Fv variants against an antibiotic biosynthesis monooxygenase

The starting design is an antibody Fv that sits across helices, strands and a loop of an antibiotic biosynthesis monooxygenase from Micrococcales. All structures and binding effects described here are computed, not measured.

Target: MTKVLYAEFTARPDTVDRVDELIRGLAEDVRREPGNEVFSVYREEADPLRFFVFEVYRDEQAFQDHITAAYGAVFNAELVTLIEEDASRLTWLTPVGDARLSQG

Starting design: VH: QVQLVQSGAEVKKPGASVKVSCKASGYDFIYYSIHWVRQAPGQGLEWMGYIEFLWGVTKYAQNFQDRVTMTRDTSISTAYMELSRLRSDDTAVYYCARSDFFKYGTPMDYWGQGTTVTVSS VL: DIVMSQSPSSLSASVGDRVTITCKSSQSLLDSTNGKNYLAWYQQKPGKSPKLLIYWASTRESGVPDRFSGSGSGTDFTLTISSLQPEDFATYYCQQSYRGTTFGQGTKLEIK

Modelled complex:
Amino acid sequence: MTKVLYAEFTARPDTVDRVDELIRGLAEDVRREPGNEVFSVYREEADPLRFFVFEVYRDEQAFQDHITAAYGAVFNAELVTLIEEDASRLTWLTPVGDARLSQG
Amino acid sequence: QVQLVQSGAEVKKPGASVKVSCKASGYDFIYYSIHWVRQAPGQGLEWMGYIEFLWGVTKYAQNFQDRVTMTRDTSISTAYMELSRLRSDDTAVYYCARSDFFKYGTPMDYWGQGTTVTVSS
Amino acid sequence: DIVMSQSPSSLSASVGDRVTITCKSSQSLLDSTNGKNYLAWYQQKPGKSPKLLIYWASTRESGVPDRFSGSGSGTDFTLTISSLQPEDFATYYCQQSYRGTTFGQGTKLEIK
Repeated sequence: MTKVLYAEFTARPDTVDRVDELIRGLAEDVRREPGNEVFSVYREEADPLRFFVFEVYRDEQAFQDHITAAYGAVFNAELVTLIEEDASRLTWLTPVGDARLSQG
Repeated sequence: QVQLVQSGAEVKKPGASVKVSCKASGYDFIYYSIHWVRQAPGQGLEWMGYIEFLWGVTKYAQNFQDRVTMTRDTSISTAYMELSRLRSDDTAVYYCARSDFFKYGTPMDYWGQGTTVTVSS
Repeated sequence: DIVMSQSPSSLSASVGDRVTITCKSSQSLLDSTNGKNYLAWYQQKPGKSPKLLIYWASTRESGVPDRFSGSGSGTDFTLTISSLQPEDFATYYCQQSYRGTTFGQGTKLEIK
């Protein structure tokens, strides 16, 4: 079963450039995962301190491979020192009309 | 079935340390954090901190920062809270509780049975 | 730190009563982007661990009776028990998780 989620976090004005750099590095690592299908990073137009990351993984094992990767732990250990939240906020999604995802 | 089973009651003298364990079972612990919350007799709930189970990332409440250490042993699915330099006002029931790492802001949905720590001279 | 203040500290009520408990935070708990309020309610009976009732201000936890409801946004929140049952006599806590984690001081609900 495909695993779909998004992440949100809010940088401070004095940390936003470092957060941008960190998430760009993480995106490179995650996109090399055989089971990652989407890792898309955005900043809100009206509040560019706010980051949004949309993620799709092939199946449960692909997602477990992702969250156990050491580069994710390194990223999160620094991220929590730079953002307003205690940690990035993750939310599971259920696809609506999954024909695109099932045709992989 | 989800269970958080804590170690037994402790009696300590002022100045000592206590280490409480919390063994998790019945769920995939890599998706969860363990929080520690204490409750002094007749008092309310006081959050002490959390540990993310997979990688051990911690965050502590400010007033415990210099006395608390939270750890875990992933091989036995067990989290630990150690409180040092104990005082009589540390007498409380200490709870562990889990929260879903992927529903950040979702509160603690399962709690351990509590561990009574008594600090007396 | 975000300070959470509950009122009343205690109240007495009869079975069948409608009961409201309020919780105020020193800062807004509303995430304006996703529209969620990071506020939860717990029930604790004497000698027992707390039990989650409500999260995100108004979402009922699975298995919690529908007589429990949460409302409010920003800094002002309410837990309502629409028709009090004998098993509802307990202490109730609100908790924020917007920035750090802080509990209210509790509201003890006693049988009249």

Numbering is sequential along each chain, and residues without a VH or VL label belong to the target. VH I30, Y31, L54 and W55 cover the helical patch around target I67 and T68, while VH F102 reaches target L5, F63, L90 and W92. VH Y104 and VL Y38 lie against target R89. Salt bridges join VL D31 to target R50 and R89, and VH K59 to target D86. Each trial mutates the baseline, meaning the best design so far.

Trial 1, VH F101Y/K103Y, is expected to be a much stronger binder. Both original CDR-H3 residues only graze L90, whereas VH Y101 rests on A87 and VH Y103 on W92. VH F102 exchanges its W92 packing for I67. An aromatic ring plausibly suits the tryptophan better than lysine does, though neither mutation can take sole credit. Both enter the baseline.

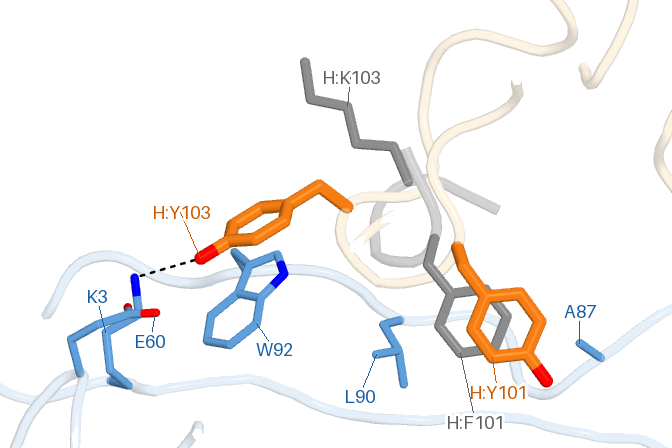
VH F101Y/K103Y near A87, L90 and W92, with old side chains gray, new ones orange and target residues blue. Each close-up shows one of several predicted models, with close polar atoms joined by dashes; a bond that most other predictions lack is treated as absent in the text.

Trial 2, VH V57I/T58F, is strongly disfavored by the calculation. In CDR-H2, isoleucine trades the valine's contact with A77 for N76 and V80, while phenylalanine finds no lasting partner where threonine brushed V80. VH L54 loses T68 and VH Y103 loses W92, suggesting that the added bulk disturbs the wider fit.

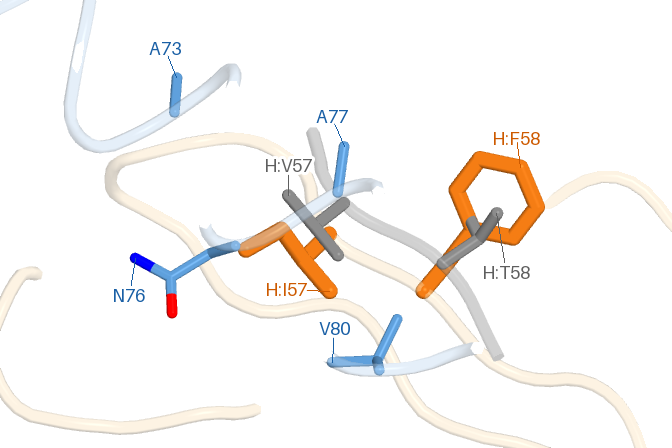
VH V57I/T58F beside target N76, A77 and V80.

Trial 3, VL Y38K/S97K, is expected to bind much more weakly. In the baseline, VL Y38 in CDR-L1 lies against R89 and VL S97 in CDR-L3 skims it. The variant cannot be placed reliably, so repulsion between the lysines and that arginine is only an inference.

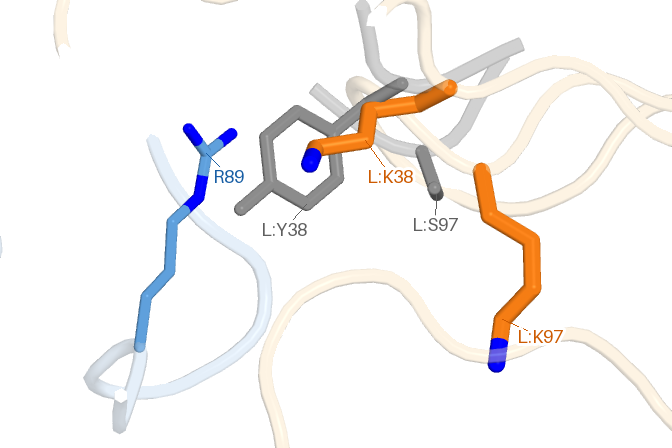
VL Y38K/S97K with target R89.

Trial 4 combines VH Y103K with VL D31W, and the calculation strongly disfavors it. Lysine gives up W92 and hardly reaches L90. Tryptophan hydrogen-bonds to E8 and lies against E85 and R89, but forfeits the aspartate's salt bridges to R50 and R89. Either loss could account for the result.

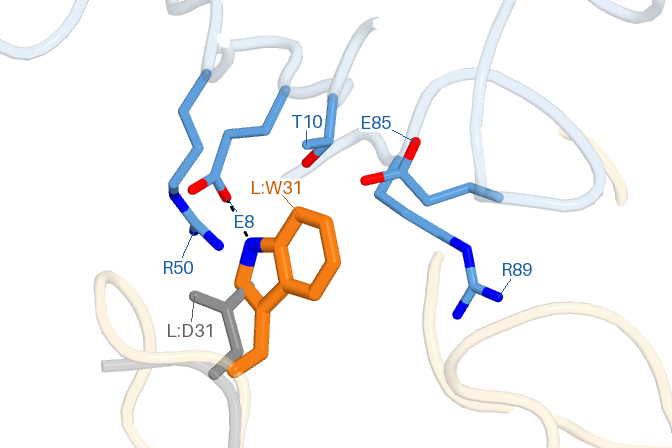
VL D31W among target E8, R50, E85 and R89.

Trial 5, VH W55Y/V57F, gives a far weaker predicted binder. In the baseline's CDR-H2, VH W55 hydrogen-bonds to the I67 backbone and covers A73, while VH V57 meets A77. No dependable pose emerges for the variant. Tyrosine may fail to replace the broad indole ring, or phenylalanine may crowd the helix.

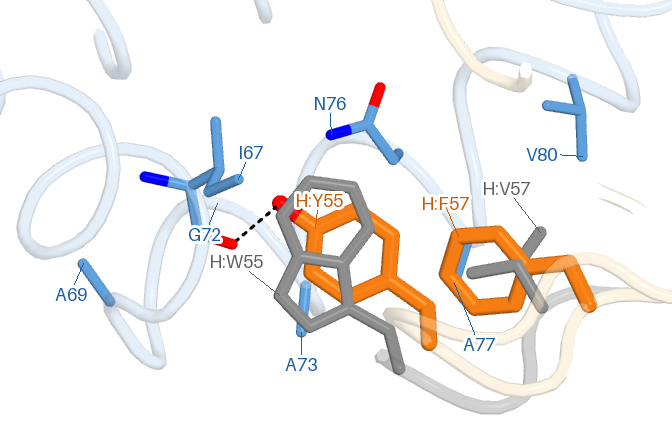
VH W55Y/V57F with target I67, A73 and A77.

Trial 6, VH Y103M/VL N34F, is heavily disfavored by the calculation. Methionine makes no sustained contact where tyrosine met W92. In CDR-L1, phenylalanine only skims Y6 and E8, much as asparagine did. VH Y50 also loses D86, so the pair appears to give up useful contacts for little return.

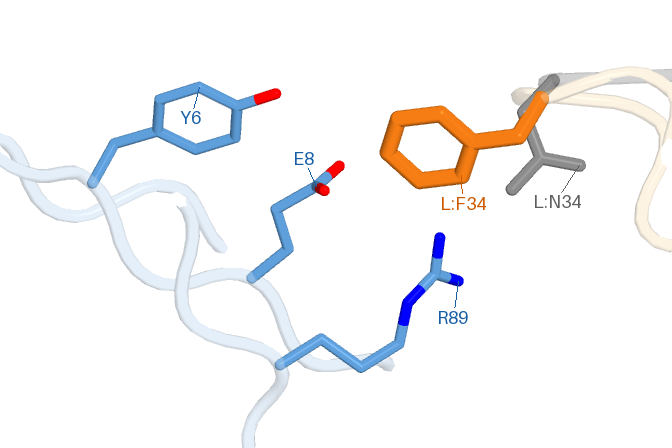
VL N34F near target Y6, E8 and R89, with the old binder laid onto the new pose.

Trial 7, VH Y31L/W55Y, is expected to be a much weaker binder. In CDR-H1, the baseline's VH Y31 hydrogen-bonds to E60 and Q64, which a leucine side chain cannot do. The tryptophan that meets I67 and A73 is replaced as well. Both changes may loosen the hold on the helical patch, but the variant's placement is too uncertain to tell.

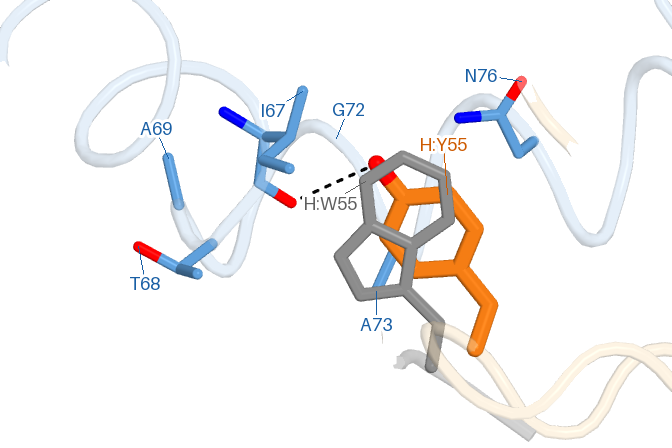
VH W55Y with target I67, T68 and A73.

Trial 8, VH F102L/P107G, is favored by the calculation. Leucine keeps the backbone hydrogen bond to W92 and sits against F63, whereas phenylalanine met I67 and L90. VH K59 gains a hydrogen bond to the V80 backbone, and VH Y101 leaves A87. Neither proline nor glycine at VH 107 holds a target contact, so any effect there probably works through the shape or flexibility of CDR-H3. The two mutations join the baseline, their separate contributions unknown.

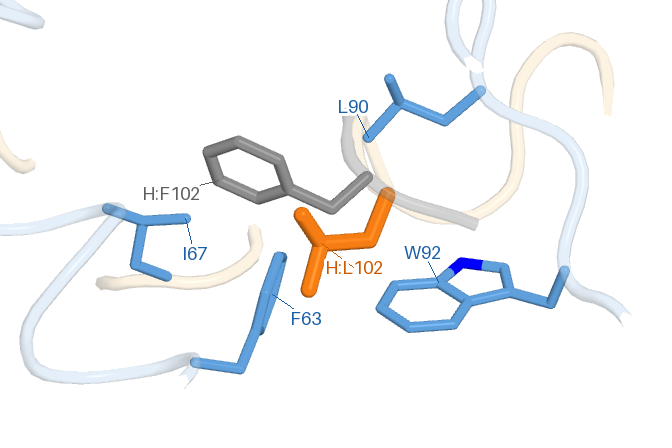
VH F102L among target F63, I67, L90 and W92.

For trial 9, VL Y38W/T101D, predicted binding is far weaker. Tryptophan lies against R89 as tyrosine did, but VL D31 loses its salt bridge to that arginine. In CDR-L3, the threonine's hydrogen bond to D86 gives way to two nearby negative charges, a likely penalty despite new polar contacts elsewhere.

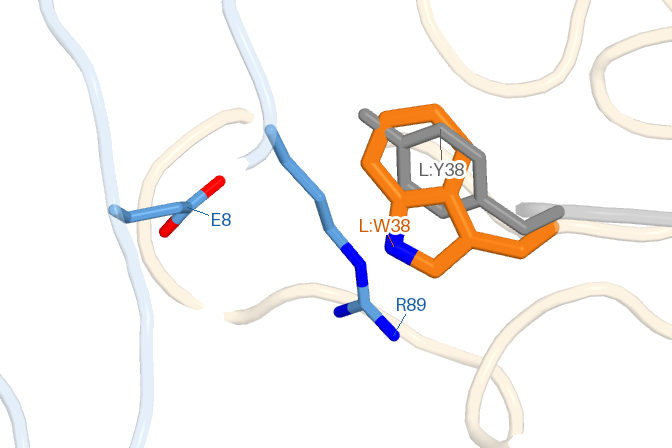
VL Y38W beside target E8 and R89.

Trial 10, VH I30T/VL D31S, is expected to be a weaker binder. In CDR-H1, isoleucine rested on Q64, while threonine only brushes I67. Serine removes a negative charge near E8, but also the salt bridges to R50 and R89. Those bridges may be worth more than the repulsion costs, though the VH mutation clouds the comparison.

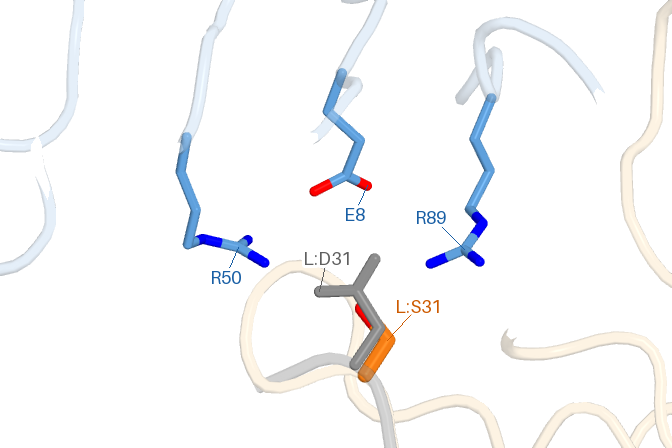
VL D31S with target E8, R50 and R89.

Trial 11 pairs VH Y104N with VL D31W and is strongly disfavored by the calculation. Asparagine in CDR-H3 keeps the contact with R89 and adds a hydrogen bond to the L90 backbone. Tryptophan again touches E8, E85 and R89 without pairing charges, and VL T101 loses its bond to D86. The missing salt bridges are a plausible cause shared with trial 4.

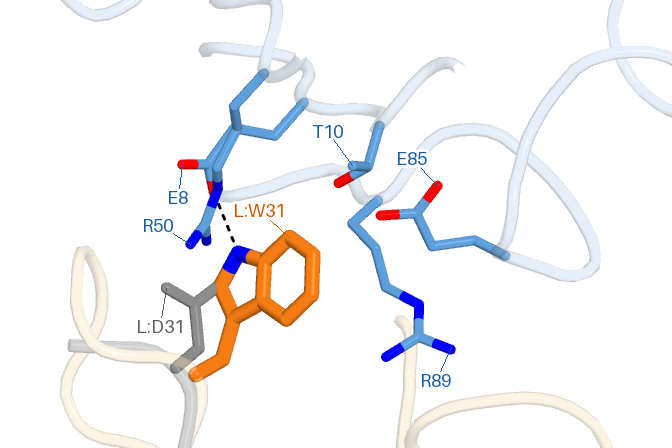
VL D31W near target E8, R50, E85 and R89.

Much weaker binding is expected from trial 12, VH W55I/VL N34L. In the baseline, the tryptophan spans T68 and A73, and the asparagine hydrogen-bonds to T91. Isoleucine offers less surface and leucine has no polar side-chain group, but without a trustworthy pose these remain possible explanations only.

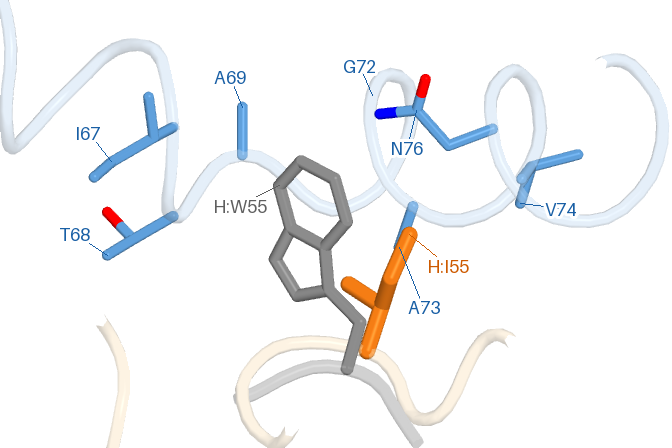
VH W55I near target I67, T68 and A73, with the variant laid onto the earlier design's pose.

Trial 13, VH W55D/L102F, is sharply disfavored by the calculation. Aspartate retains A73 but loses the tryptophan's contact with T68. Phenylalanine keeps the leucine's contacts and adds packing against I67, L90 and W92. Because earlier baselines accommodate that phenylalanine, the small charged residue on a largely nonpolar patch is the likelier main cost, although both may contribute.

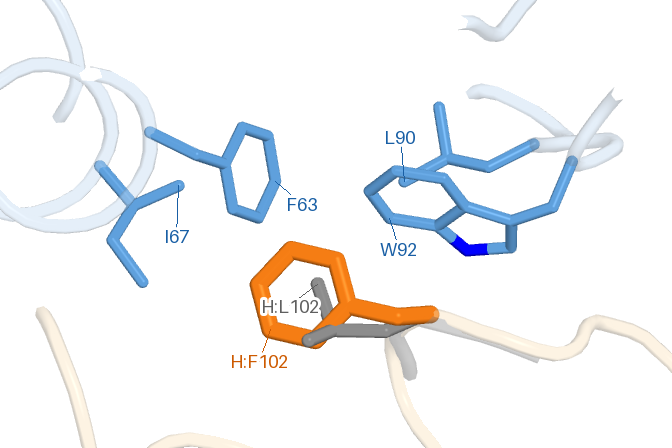
VH L102F among target F63, I67, L90 and W92.

Trial 14, VH L102G/VL D31Y, is expected to be a far weaker binder. Glycine removes the side chain that meets F63, and tyrosine removes the charge that pairs with R50 and R89. Both losses could matter, but the modelled pose is too doubtful to show what replaces them.

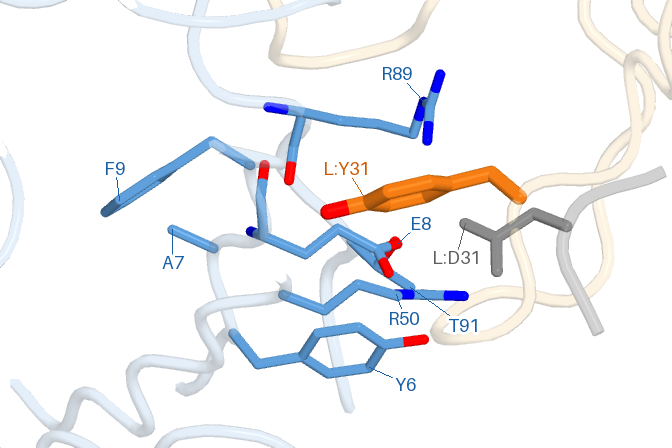
VL D31Y near target E8, R50 and R89, with the variant laid onto the earlier design's pose.

Trial 15 introduces VH I30M/Y103F, which the calculation strongly disfavors. Methionine meets I67 and T68 in place of Q64. Phenylalanine keeps W92 and adds L90 and T91, while VH L102 loses its backbone hydrogen bond to W92. That bond may matter, but with packing gained the contacts do not clearly explain so large a drop.

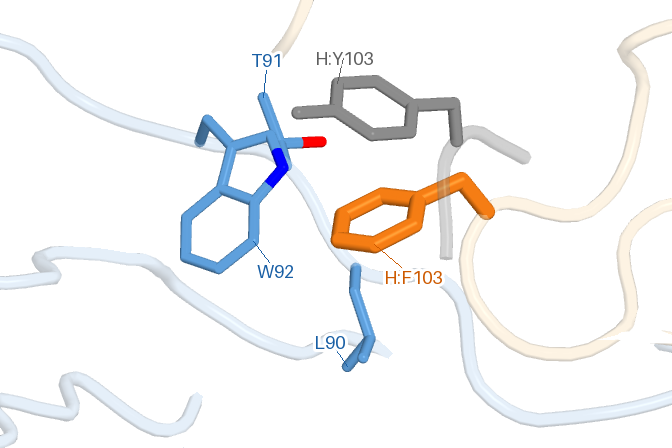
VH Y103F against target L90, T91 and W92.

The best design overall is the baseline from trial 8, carrying VH F101Y/F102L/K103Y/P107G. It is expected to be a much stronger binder than the start, and its interface is predicted with confidence.

Final design: VH: QVQLVQSGAEVKKPGASVKVSCKASGYDFIYYSIHWVRQAPGQGLEWMGYIEFLWGVTKYAQNFQDRVTMTRDTSISTAYMELSRLRSDDTAVYYCARSDYLYYGTGMDYWGQGTTVTVSS VL: DIVMSQSPSSLSASVGDRVTITCKSSQSLLDSTNGKNYLAWYQQKPGKSPKLLIYWASTRESGVPDRFSGSGSGTDFTLTISSLQPEDFATYYCQQSYRGTTFGQGTKLEIK

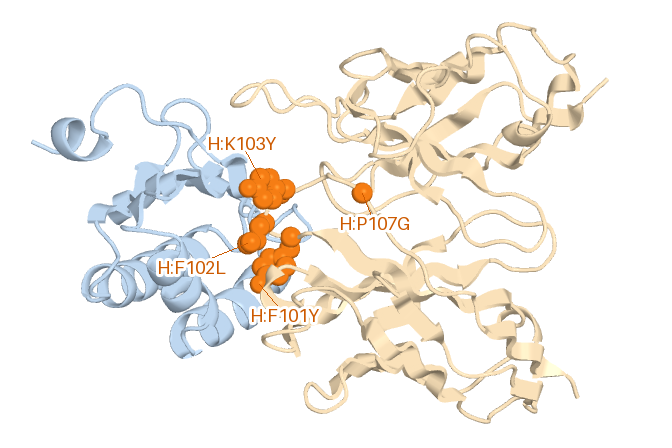
The final complex, with the target pale blue, the binder pale orange and side chains that differ from the start as orange spheres.

The predictions favor a binder that engages the helical patch, the strand from R89 to W92 and the loop at D86 together. Because every trial changes two residues, the preferences at single positions are inferred. On the helices, they point to a hydrogen-bonding tyrosine at VH 31, a broad tryptophan at VH 55, and branched nonpolar residues, isoleucine at VH 30 and valine at VH 57. In CDR-H3, they favor leucine at VH 102 against target F63, with its backbone bonded to W92, and tyrosine at VH 103 on W92, accompanied by VH Y101 and VH G107.

Around the charged residues, the predictions favor aspartate at VL 31 for target R50 and R89, tyrosines at VL 38 and VH 104 against R89, and VH K59 and VL T101 facing D86. They disfavor lysines beside R89, aspartate beside D86, uncharged replacements at VL 31, smaller residues at VH 55 and extra bulk at VH 57. Added packing does not rescue the variants that give up the VL D31 salt bridges or the backbone bond to W92.